# Fitting a minibinder to a Henriciella DUF3617 protein

One methionine, set in a strand of the target, touches both helices of the starting binder. The target is a DUF3617 domain-containing protein from Henriciella, possibly just one domain of it, and the binder is a 67-residue minibinder.

Target sequence: MRLKTLAAATALTLFLGGTAAAQGLSVQPGEWRTESRMTGTMQAQGMSMNLPGQTHSSTQCISEEDATFSPDQLAEDGCTTSNVQSTDDSISFDLTCTQQGATINGSMKVSASDGGKTVDGTMNLNGSVPGGGKLDMKGDFSGSHVGACSS

Starting binder: EEKEKKLKALKAMRDAAKFLISVAAKALESMSKKGGPMFVPAALPFVQPLAKLVEELEEEIEEEEEE

Computed backbone of the complex, before any changes:
């Protein structure tokens, strides 16, 4: 451990995370429209199938309280986040969840632009279960602020 | 035989997909509670293809069992 002179940099990263209440990615609150696309495969018992590819869109209202995403909120009940890296307008991280022998590994990278009114991101997800079932998925998404919430 | 092997593989695929859905759904629920709800609509599309696959597999399993 002390052979690595970068230990001070690691501690500094931890302190920055502890002092920044907005560590993560912040966006403009309001009504948001998101679109995503995904592909993947699943394997079990020597059978392999492509998942039905889909493009999805949705809208939702994001309150000011919910307008900041922090990946360390995901570190609960068998999930661990790691390699969290953030800038003023981006965040990336890895996620590992293990439950009842199943493992899900994922990574996400998200960028915000236009003053927090646009996001773009990519996601990868790999899963395995006892008995040899395997999932491999990847996708991308984008979102934009479209106005005030309609309520 | 061939039908029995196919049916076993279909059921194993369905069960694996259902299990992965339940694990992913718990992760998404935690995400939605703790400052991440804007990303739930972007992450749900990873669960929905698994759910659609389960529906298709259950239909195919029923067809194989009915003969």
């Amino acid at each position: 451990m002390r052979l690595k002179t970068l230990a001070a940099a690691t501690a500094l990263t931890l302190f920055l995370g502890g002092t920044a209440a907005a560590q993560g990615l912040s966006v403009q609150p309001g009504e948001w429209r998101t679109e995503s696309r995904m592909t993947g495969t699943m394997q079990a018992q020597g059978m392999s199938m492509n998942l039905p590819g889909q493009t999805h869109s949705s809208t939702q209202c994001i309150s000011e309280e919910d307008a900041t995403f922090s990946p360390d909120q995901l570190a609960e009940d068998g999930c661990t986040t790691s390699n969290v890296q953030s800038t003023d307008d981006s965040i990336s991280f890895d996620l590992t969840c293990t439950q009842q022998g199943a493992t899900i590994n994922g990574s996400m990278k998200v960028s915000a632009s236009d003053g927090g009114k646009t996001v773009d991101g990519t996601m990868n997800l790999n899963g395995s279960v006892p008995g040899g079932g395997k999932l491999d998925m990847k996708g991308d998404f984008s979102g934009s602020h479209v106005g005030a919430c309609s309520s | 035989e061939e039908k029995e092997k196919k049916l076993k593989a279909l059921k194993a695929m369905r069960d694996a997909a259902k299990f992965l859905i339940s694990v992913a759904a718990k992760a998404l629920e935690s995400m939605s509670k703790k400052g991440g709800p804007m990303f739930v609509p972007a992450a749900l599309p990873f669960v929905q293809p698994l759910a659609k696959l389960v529906e298709e597999l259950e239909e195919e399993i029923e067809e194989e069992e009915e003969e």

Every structure and effect here comes from comparing computed complexes, not from measurement. Each mutant is judged against the parent, the best design so far, and edits always refer to the binder.

## 1. A24V

Is A24V, in the first helix, a favourable change for binding?

Result: Neutral, by prediction. Neither alanine nor the larger, branched valine keeps steady contact with the target, so the added carbons seem to have nothing to rest on. The parent stays.

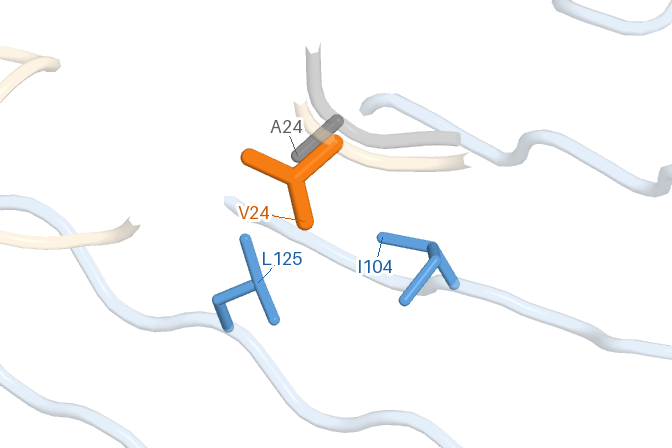
A24V near the target's Ile104 and Leu125, with the old side chain gray, the new one orange and target residues blue. Dashes in these pictures mark polar contacts in a single prediction; the discussion ignores those that don't recur across predictions.

## 2. G36L

Suppose we swap in G36L, in the loop between the helices. Would that be an upgrade?

Result: No, more of a wash in the model. Glycine has no lasting contact, while leucine reaches the target's Phe69 and Gln73. Elsewhere, binder Gln48 loses its hydrogen bond to target His56, which may offset the new packing. We keep glycine.

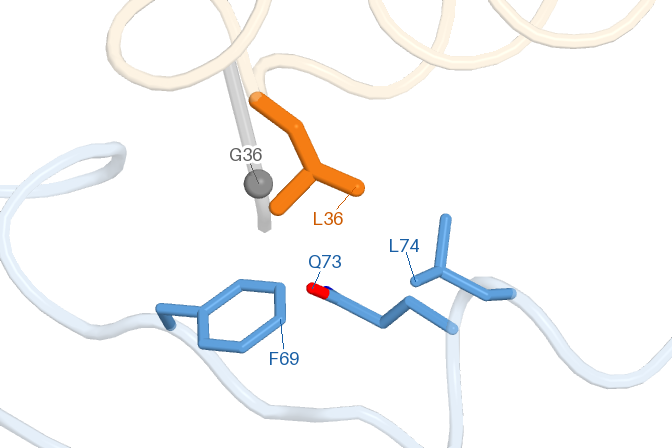
G36L with the target's Phe69, Gln73 and Leu74.

## 3. F39M

For binding, is F39M, early in the second helix, an upgrade or a downgrade?

Result: Neither; the prediction is a sideways move. Phenylalanine lies against the target's Phe69, Val110 and Phe141. Flexible methionine keeps Phe69 and meets Gln73 and Leu74 instead, while binder Ala42 parts from target Phe141. One greasy contact apparently substitutes for another, and the parent stands.

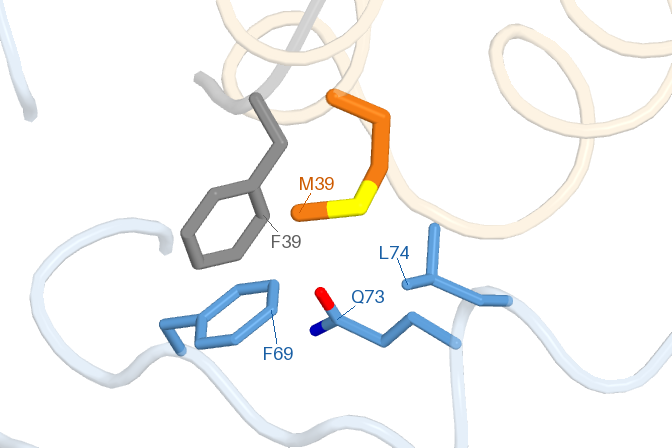
F39M with the target's Phe69, Gln73 and Leu74, the old binder overlaid on the new pose.

## 4. L53F

Could you say whether L53F, further along the second helix, is favourable?

Result: Yes, predicted to be favourable. Leucine sits against the target's Met42, Met49 and Leu51, and phenylalanine keeps them all while adding Pro52. Aromatic rings pair well with methionine and proline, so the broader side chain probably covers this patch more fully. This mutant becomes the parent.

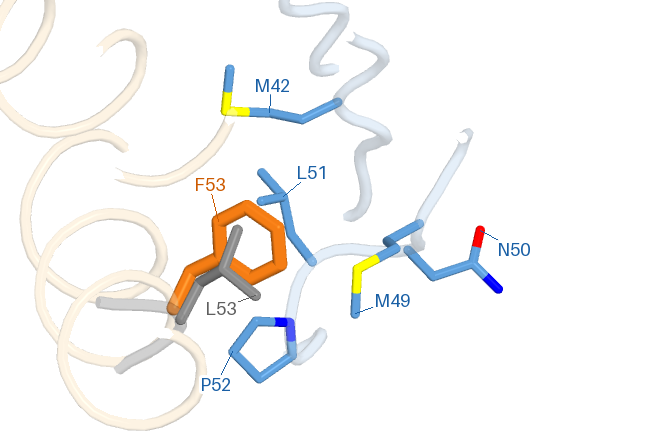
L53F with the target's Met42, Met49, Asn50, Leu51 and Pro52.

## 5. S30K

Suppose S30K goes in near the end of the first helix. Is that an upgrade?

Result: No, a computed wash. Serine only grazes the target's Glu76 and Asp77; lysine lies along both and forms a salt bridge with Asp77. Yet binder Pro37 leaves target Asp66, and binder Gln48 loses its hydrogen bond to target His56. The charge pair may be too modest to outweigh those losses, and serine stays.

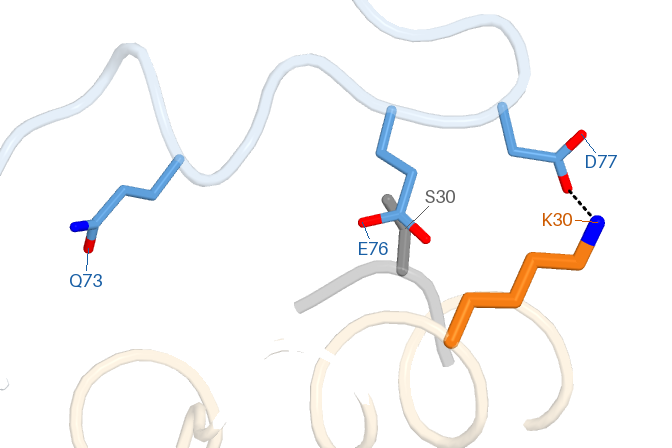
S30K with the target's Gln73, Glu76 and Asp77.

## 6. F19M+A24K

Is F19M+A24K, both in the first helix, an upgrade or a downgrade?

Result: Neither, as modelled. Methionine keeps phenylalanine's contacts with the target's Ala102, Val129 and Pro130 but gives up Gln100. Lysine rests against target Ile104, which alanine merely brushes, and reaches Leu125. Gains and losses may cancel, though the pair cannot tell us what each edit does. Neither is kept.

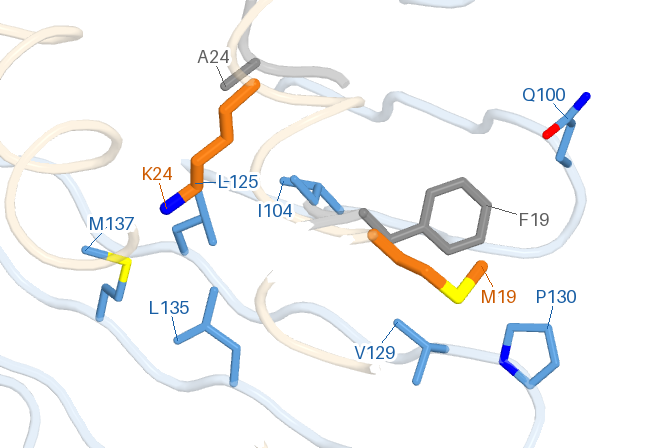
F19M+A24K with target residues including Gln100, Ile104, Leu125, Val129 and Pro130.

## 7. L50S

Would you call L50S, in the middle of the second helix, a favourable change?

Result: No, predicted to be unfavourable. Leucine nestles against the target's Leu51 and Leu135. With serine, the model cannot place the binder reliably, so we have no new contacts to read. A small polar group is presumably a poor partner for those leucines. The parent stays.

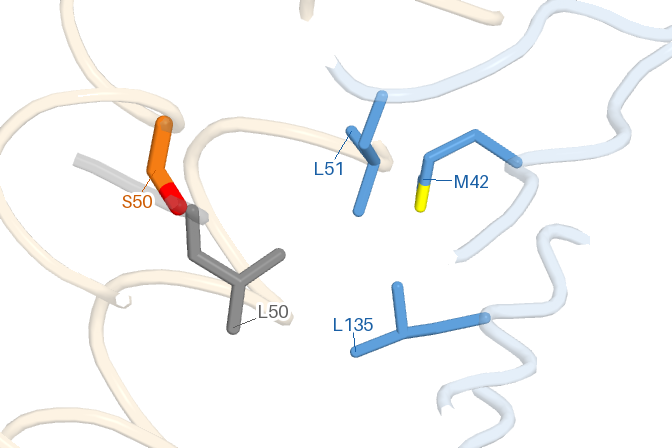
L50S with the target's Met42, Leu51 and Leu135.

## 8. L20F

Suppose we try L20F in the first helix. Would binding be upgraded?

Result: No, the prediction is a wash. Leucine touches the target's Ile104, Gly127, Val129 and Leu135, and phenylalanine adds Met42 and Ser128. There is evidently room for a ring, but the contacts do not explain why wider coverage earns nothing. We keep leucine.

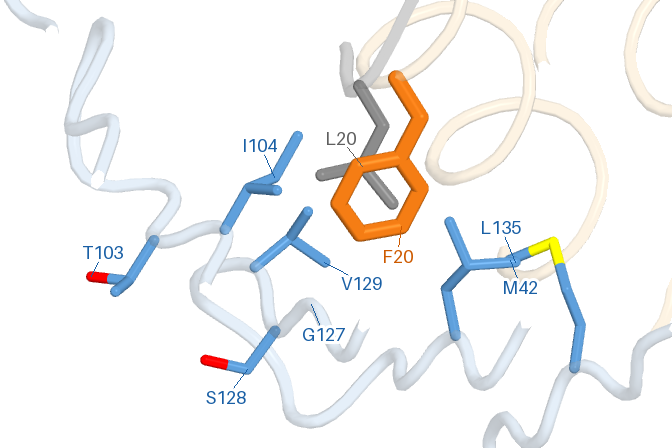
L20F with target residues including Met42, Ile104, Gly127, Ser128, Val129 and Leu135.

## 9. E60K

Is E60K, late in the second helix, an upgrade or a downgrade?

Result: A sideways move, by computation. Glutamate skims the target's Met49, and lysine settles more closely against it. Methionine is uncharged, which may be why reversing the charge matters so little. The parent is unchanged.

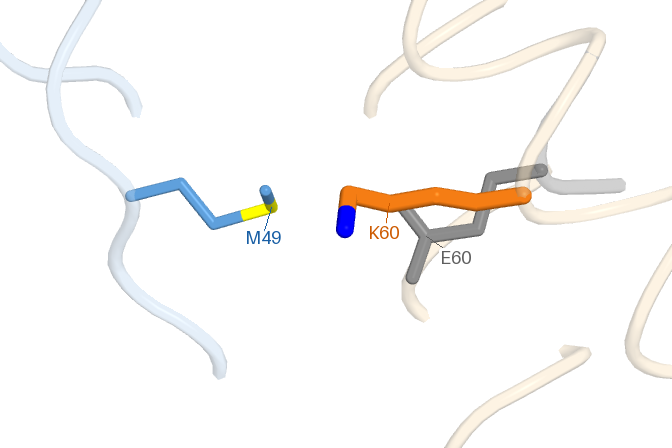
E60K with the target's Met49.

## 10. F39T+E56L

Is F39T+E56L, both in the second helix, favourable for binding?

Result: Predicted to be neither favourable nor harmful. In this parent, Phe39 contacts the target's Phe69, Ser70 and Leu74, whereas threonine only grazes Gln73. Leucine at 56 touches target Pro52, just as glutamate does. Either the ring at 39 is dispensable or the leucine compensates for it. We keep neither edit.

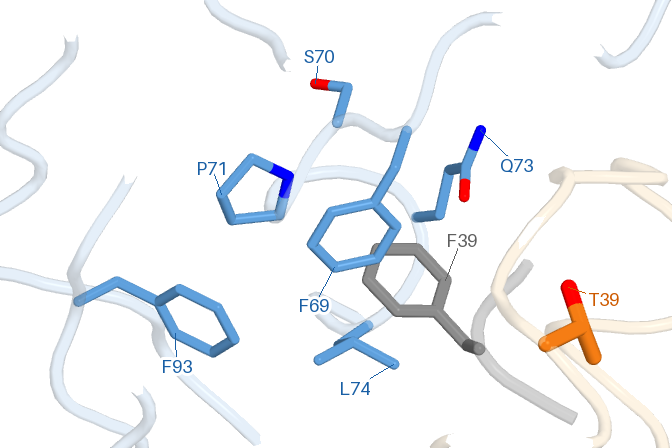
F39T with target residues including Phe69, Ser70, Gln73 and Leu74.

## 11. F53Y+L57F

Suppose we make F53Y+L57F, a turn apart on the second helix. An upgrade?

Result: No, a predicted downgrade. The parent's Phe53 covers the target's Met42, Met49, Leu51 and Pro52, and its Leu57 shares Met49. The mutant yields no trustworthy complex. A hydroxyl may sit badly on this greasy patch, or neighbouring rings may crowd each other; we cannot separate the two. The parent stands.

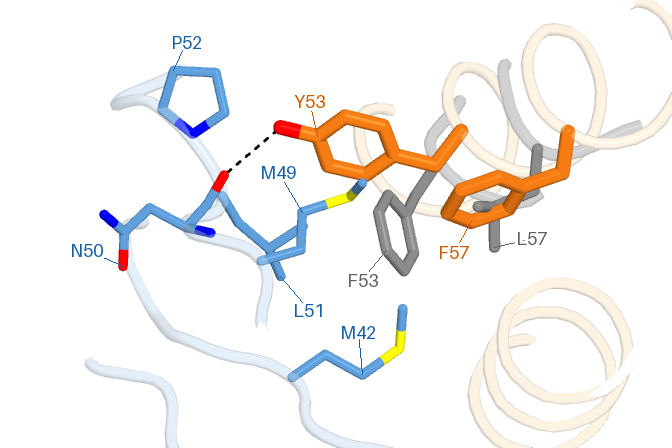
F53Y+L57F with the target's Met42, Met49, Asn50, Leu51 and Pro52.

## 12. L20Y+A27L

For binding, is L20Y+A27L, both in the first helix, an upgrade or a downgrade?

Result: An upgrade, by prediction. Tyrosine retains leucine's partners, adds the target's Met42 and Ser128, and hydrogen-bonds to the backbone of Gly127, Ser128 and Gly133. Leucine at 27 brushes target Cys79, Cys97 and Gln99, where alanine has no steady contact.

Phenylalanine at 20 packs against the same residues without a gain, so tyrosine's hydroxyl is a plausible contributor. Neither edit is tested alone, however, and the credit belongs to the pair. Both pass into the new parent.

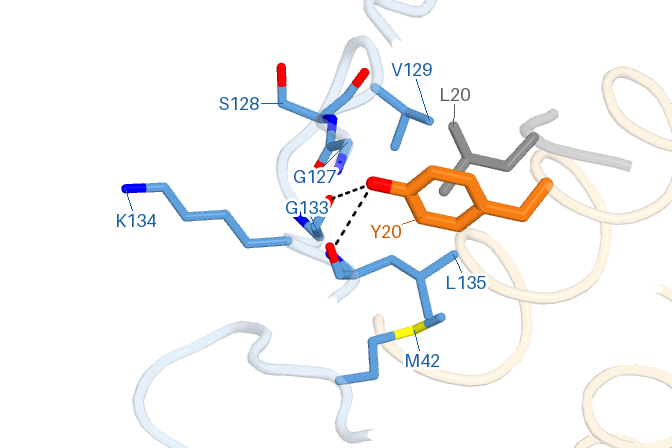
L20Y with target residues including Met42, Gly127, Ser128, Val129, Gly133 and Leu135.

## 13. M13Q+F39H

Could you say whether M13Q+F39H, with an edit in each helix, is favourable?

Result: No, strongly unfavourable in the model. Binder Met13 lies across the target's Met42, Gln43, Ala44, Met47 and Met49, while binder Phe39 meets Phe69, Gln73 and Leu74. The mutant has no dependable predicted position. Making both largely nonpolar contacts more polar is a likely cause, though we cannot divide the blame. The parent stays.

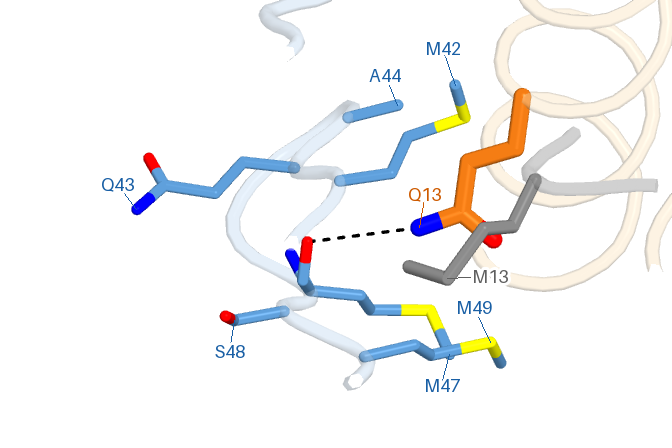
M13Q with the target's Met42, Gln43, Ala44, Met47, Ser48 and Met49.

## 14. M13Y+F39I

Suppose those same positions take M13Y+F39I. Would that be an upgrade?

Result: No, a computed downgrade. Tyrosine keeps methionine's partners, adds the target's Ser48, and hydrogen-bonds to the backbone of Met47 and Ser48, but binder Ala9 loses touch with target Met47. Of phenylalanine's partners, isoleucine retains only Leu74. Either edit could be responsible, and new hydrogen bonds clearly do not guarantee a better prediction. Neither is kept.

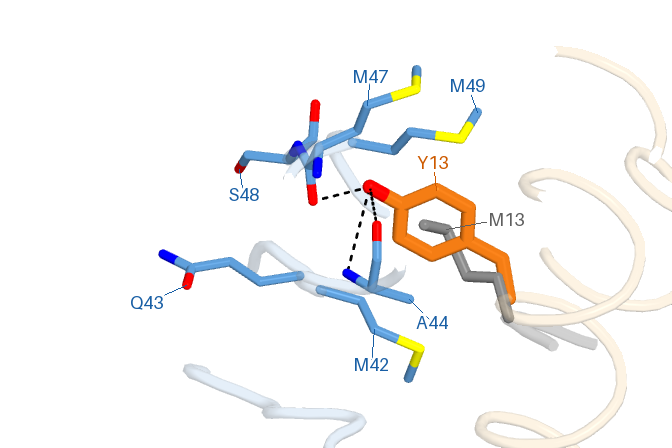
M13Y with the target's Met42, Gln43, Ala44, Met47, Ser48 and Met49.

## 15. M13L

Is M13L on its own an upgrade or a downgrade?

Result: A predicted downgrade. Leucine touches the same target residues as methionine, so the contacts do not explain the loss. Perhaps a flexible, unbranched chain fits best among the target's methionines, which would also agree with the mutants carrying glutamine and tyrosine here. We keep Met13.

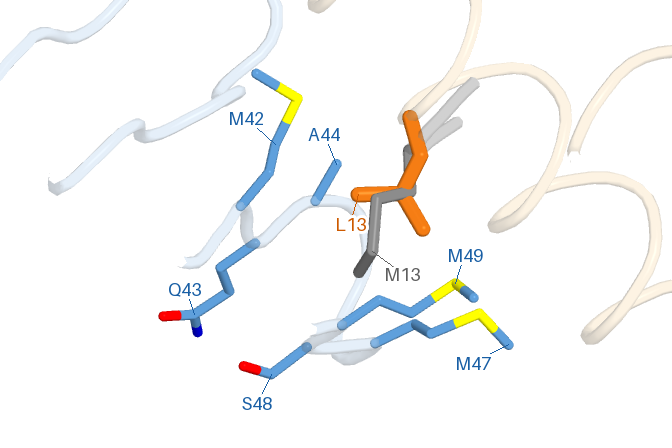
M13L with the target's Met42, Gln43, Ala44, Met47, Ser48 and Met49.

## 16. A16L

Is A16L, a turn further along the first helix, a favourable change?

Result: No, it is expected to weaken binding. Alanine touches the target's Met42, and leucine extends to Val129, Gly133 and Lys134. Meanwhile, binder Phe19 and Tyr20 both lose target Val129, and Tyr20 stops packing against Ser128. The added bulk seems to push its neighbours off that stretch of the target. Alanine stays.

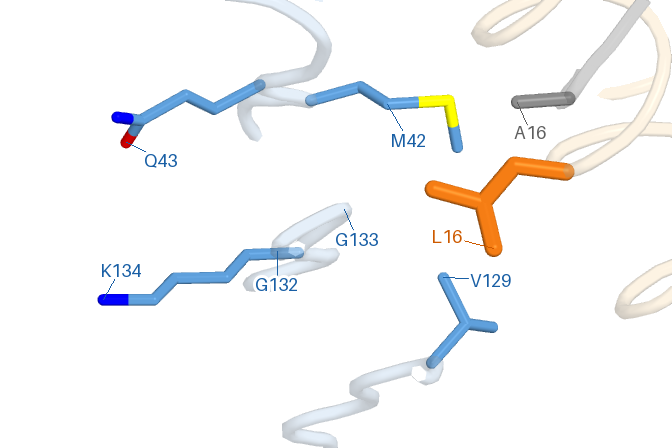
A16L with target residues including Met42, Val129, Gly133 and Lys134.

## 17. P45H

Suppose we put P45H into the second helix. Would that be an upgrade?

Result: No, the model calls it a wash. Proline rests on the target's Ser36 and Met38. Histidine gives up that methionine and forms hydrogen bonds with target Ser36 and His56. Polar bonds must repay the cost of displacing water, so the exchange may simply come out even. The parent stands.

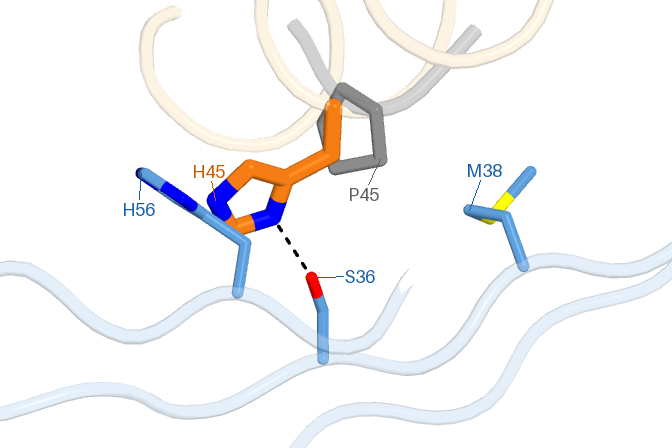
P45H with the target's Ser36, Met38 and His56.

## 18. P49G

For binding, is P49G, midway along the second helix, an upgrade or a downgrade?

Result: A large predicted upgrade. Proline presses against the target's Gln54 and Met137, whereas glycine only skims target Met38, Leu51, Pro52 and Gln54. Across the interface, binder Ala16 gains target Gly133, Phe19 gains Gln99, and Leu27 gains Leu95. There are losses too, including the salt bridge from binder Lys34 to target Glu76.

Local contacts do not account for the gain. Removing proline's rigid ring and restoring a backbone NH may let both helices settle differently. This mutant becomes the parent.

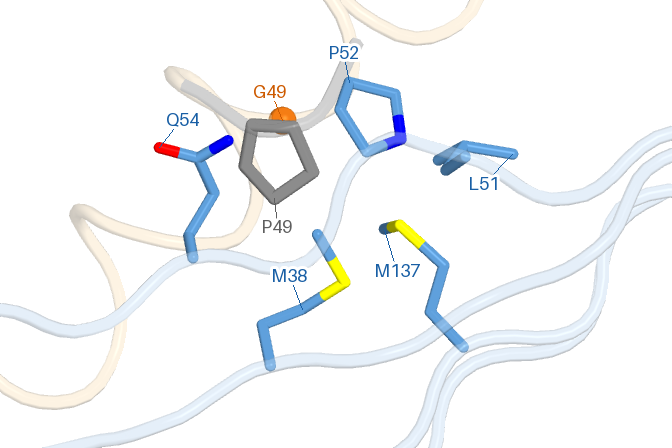
P49G with the target's Met38, Leu51, Pro52, Gln54 and Met137.

## The final design

The best design overall carries L20Y+A27L+P49G+L53F. Its interface is modelled with confidence, and its predicted binding is far better than that of the starting binder.

Final binder: EEKEKKLKALKAMRDAAKFYISVAAKLLESMSKKGGPMFVPAALPFVQGLAKFVEELEEEIEEEEEE

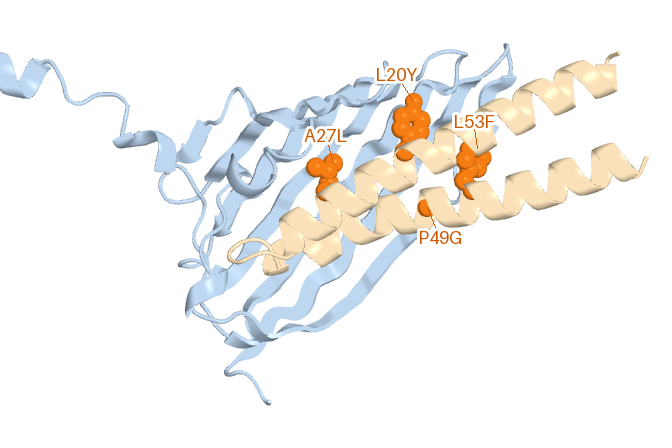
The whole final complex, with the target pale blue, the binder pale orange and side chains that differ from the start as orange spheres.

## What does this target want from a binder?

The predictions favour nonpolar cover for the patch around the target's Met42, Met47, Met49 and Leu51. On the binder, that means methionine at 13, leucine at 50 and phenylalanine at 53. They also favour Tyr20, which bonds to the target backbone near Gly127, together with Leu27, which ends up against target Leu95 and Cys97. Small residues suit two places: alanine at 16, and glycine in place of proline at 49.

Binder Met38, Phe39 and Phe46 supply further hydrophobic contact, although position 39 accepts methionine and positions 38 and 46 are untested. The extra contacts offered at 30, 36, 45 and 60 bring no predicted gain.

The predictions argue against serine at 50, leucine at 13 or 16, and the pairs F53Y+L57F, M13Y+F39I and especially M13Q+F39H. They favour choosing each side chain for how the whole binder then sits on the target, since a residue can gain contacts while its neighbours lose theirs.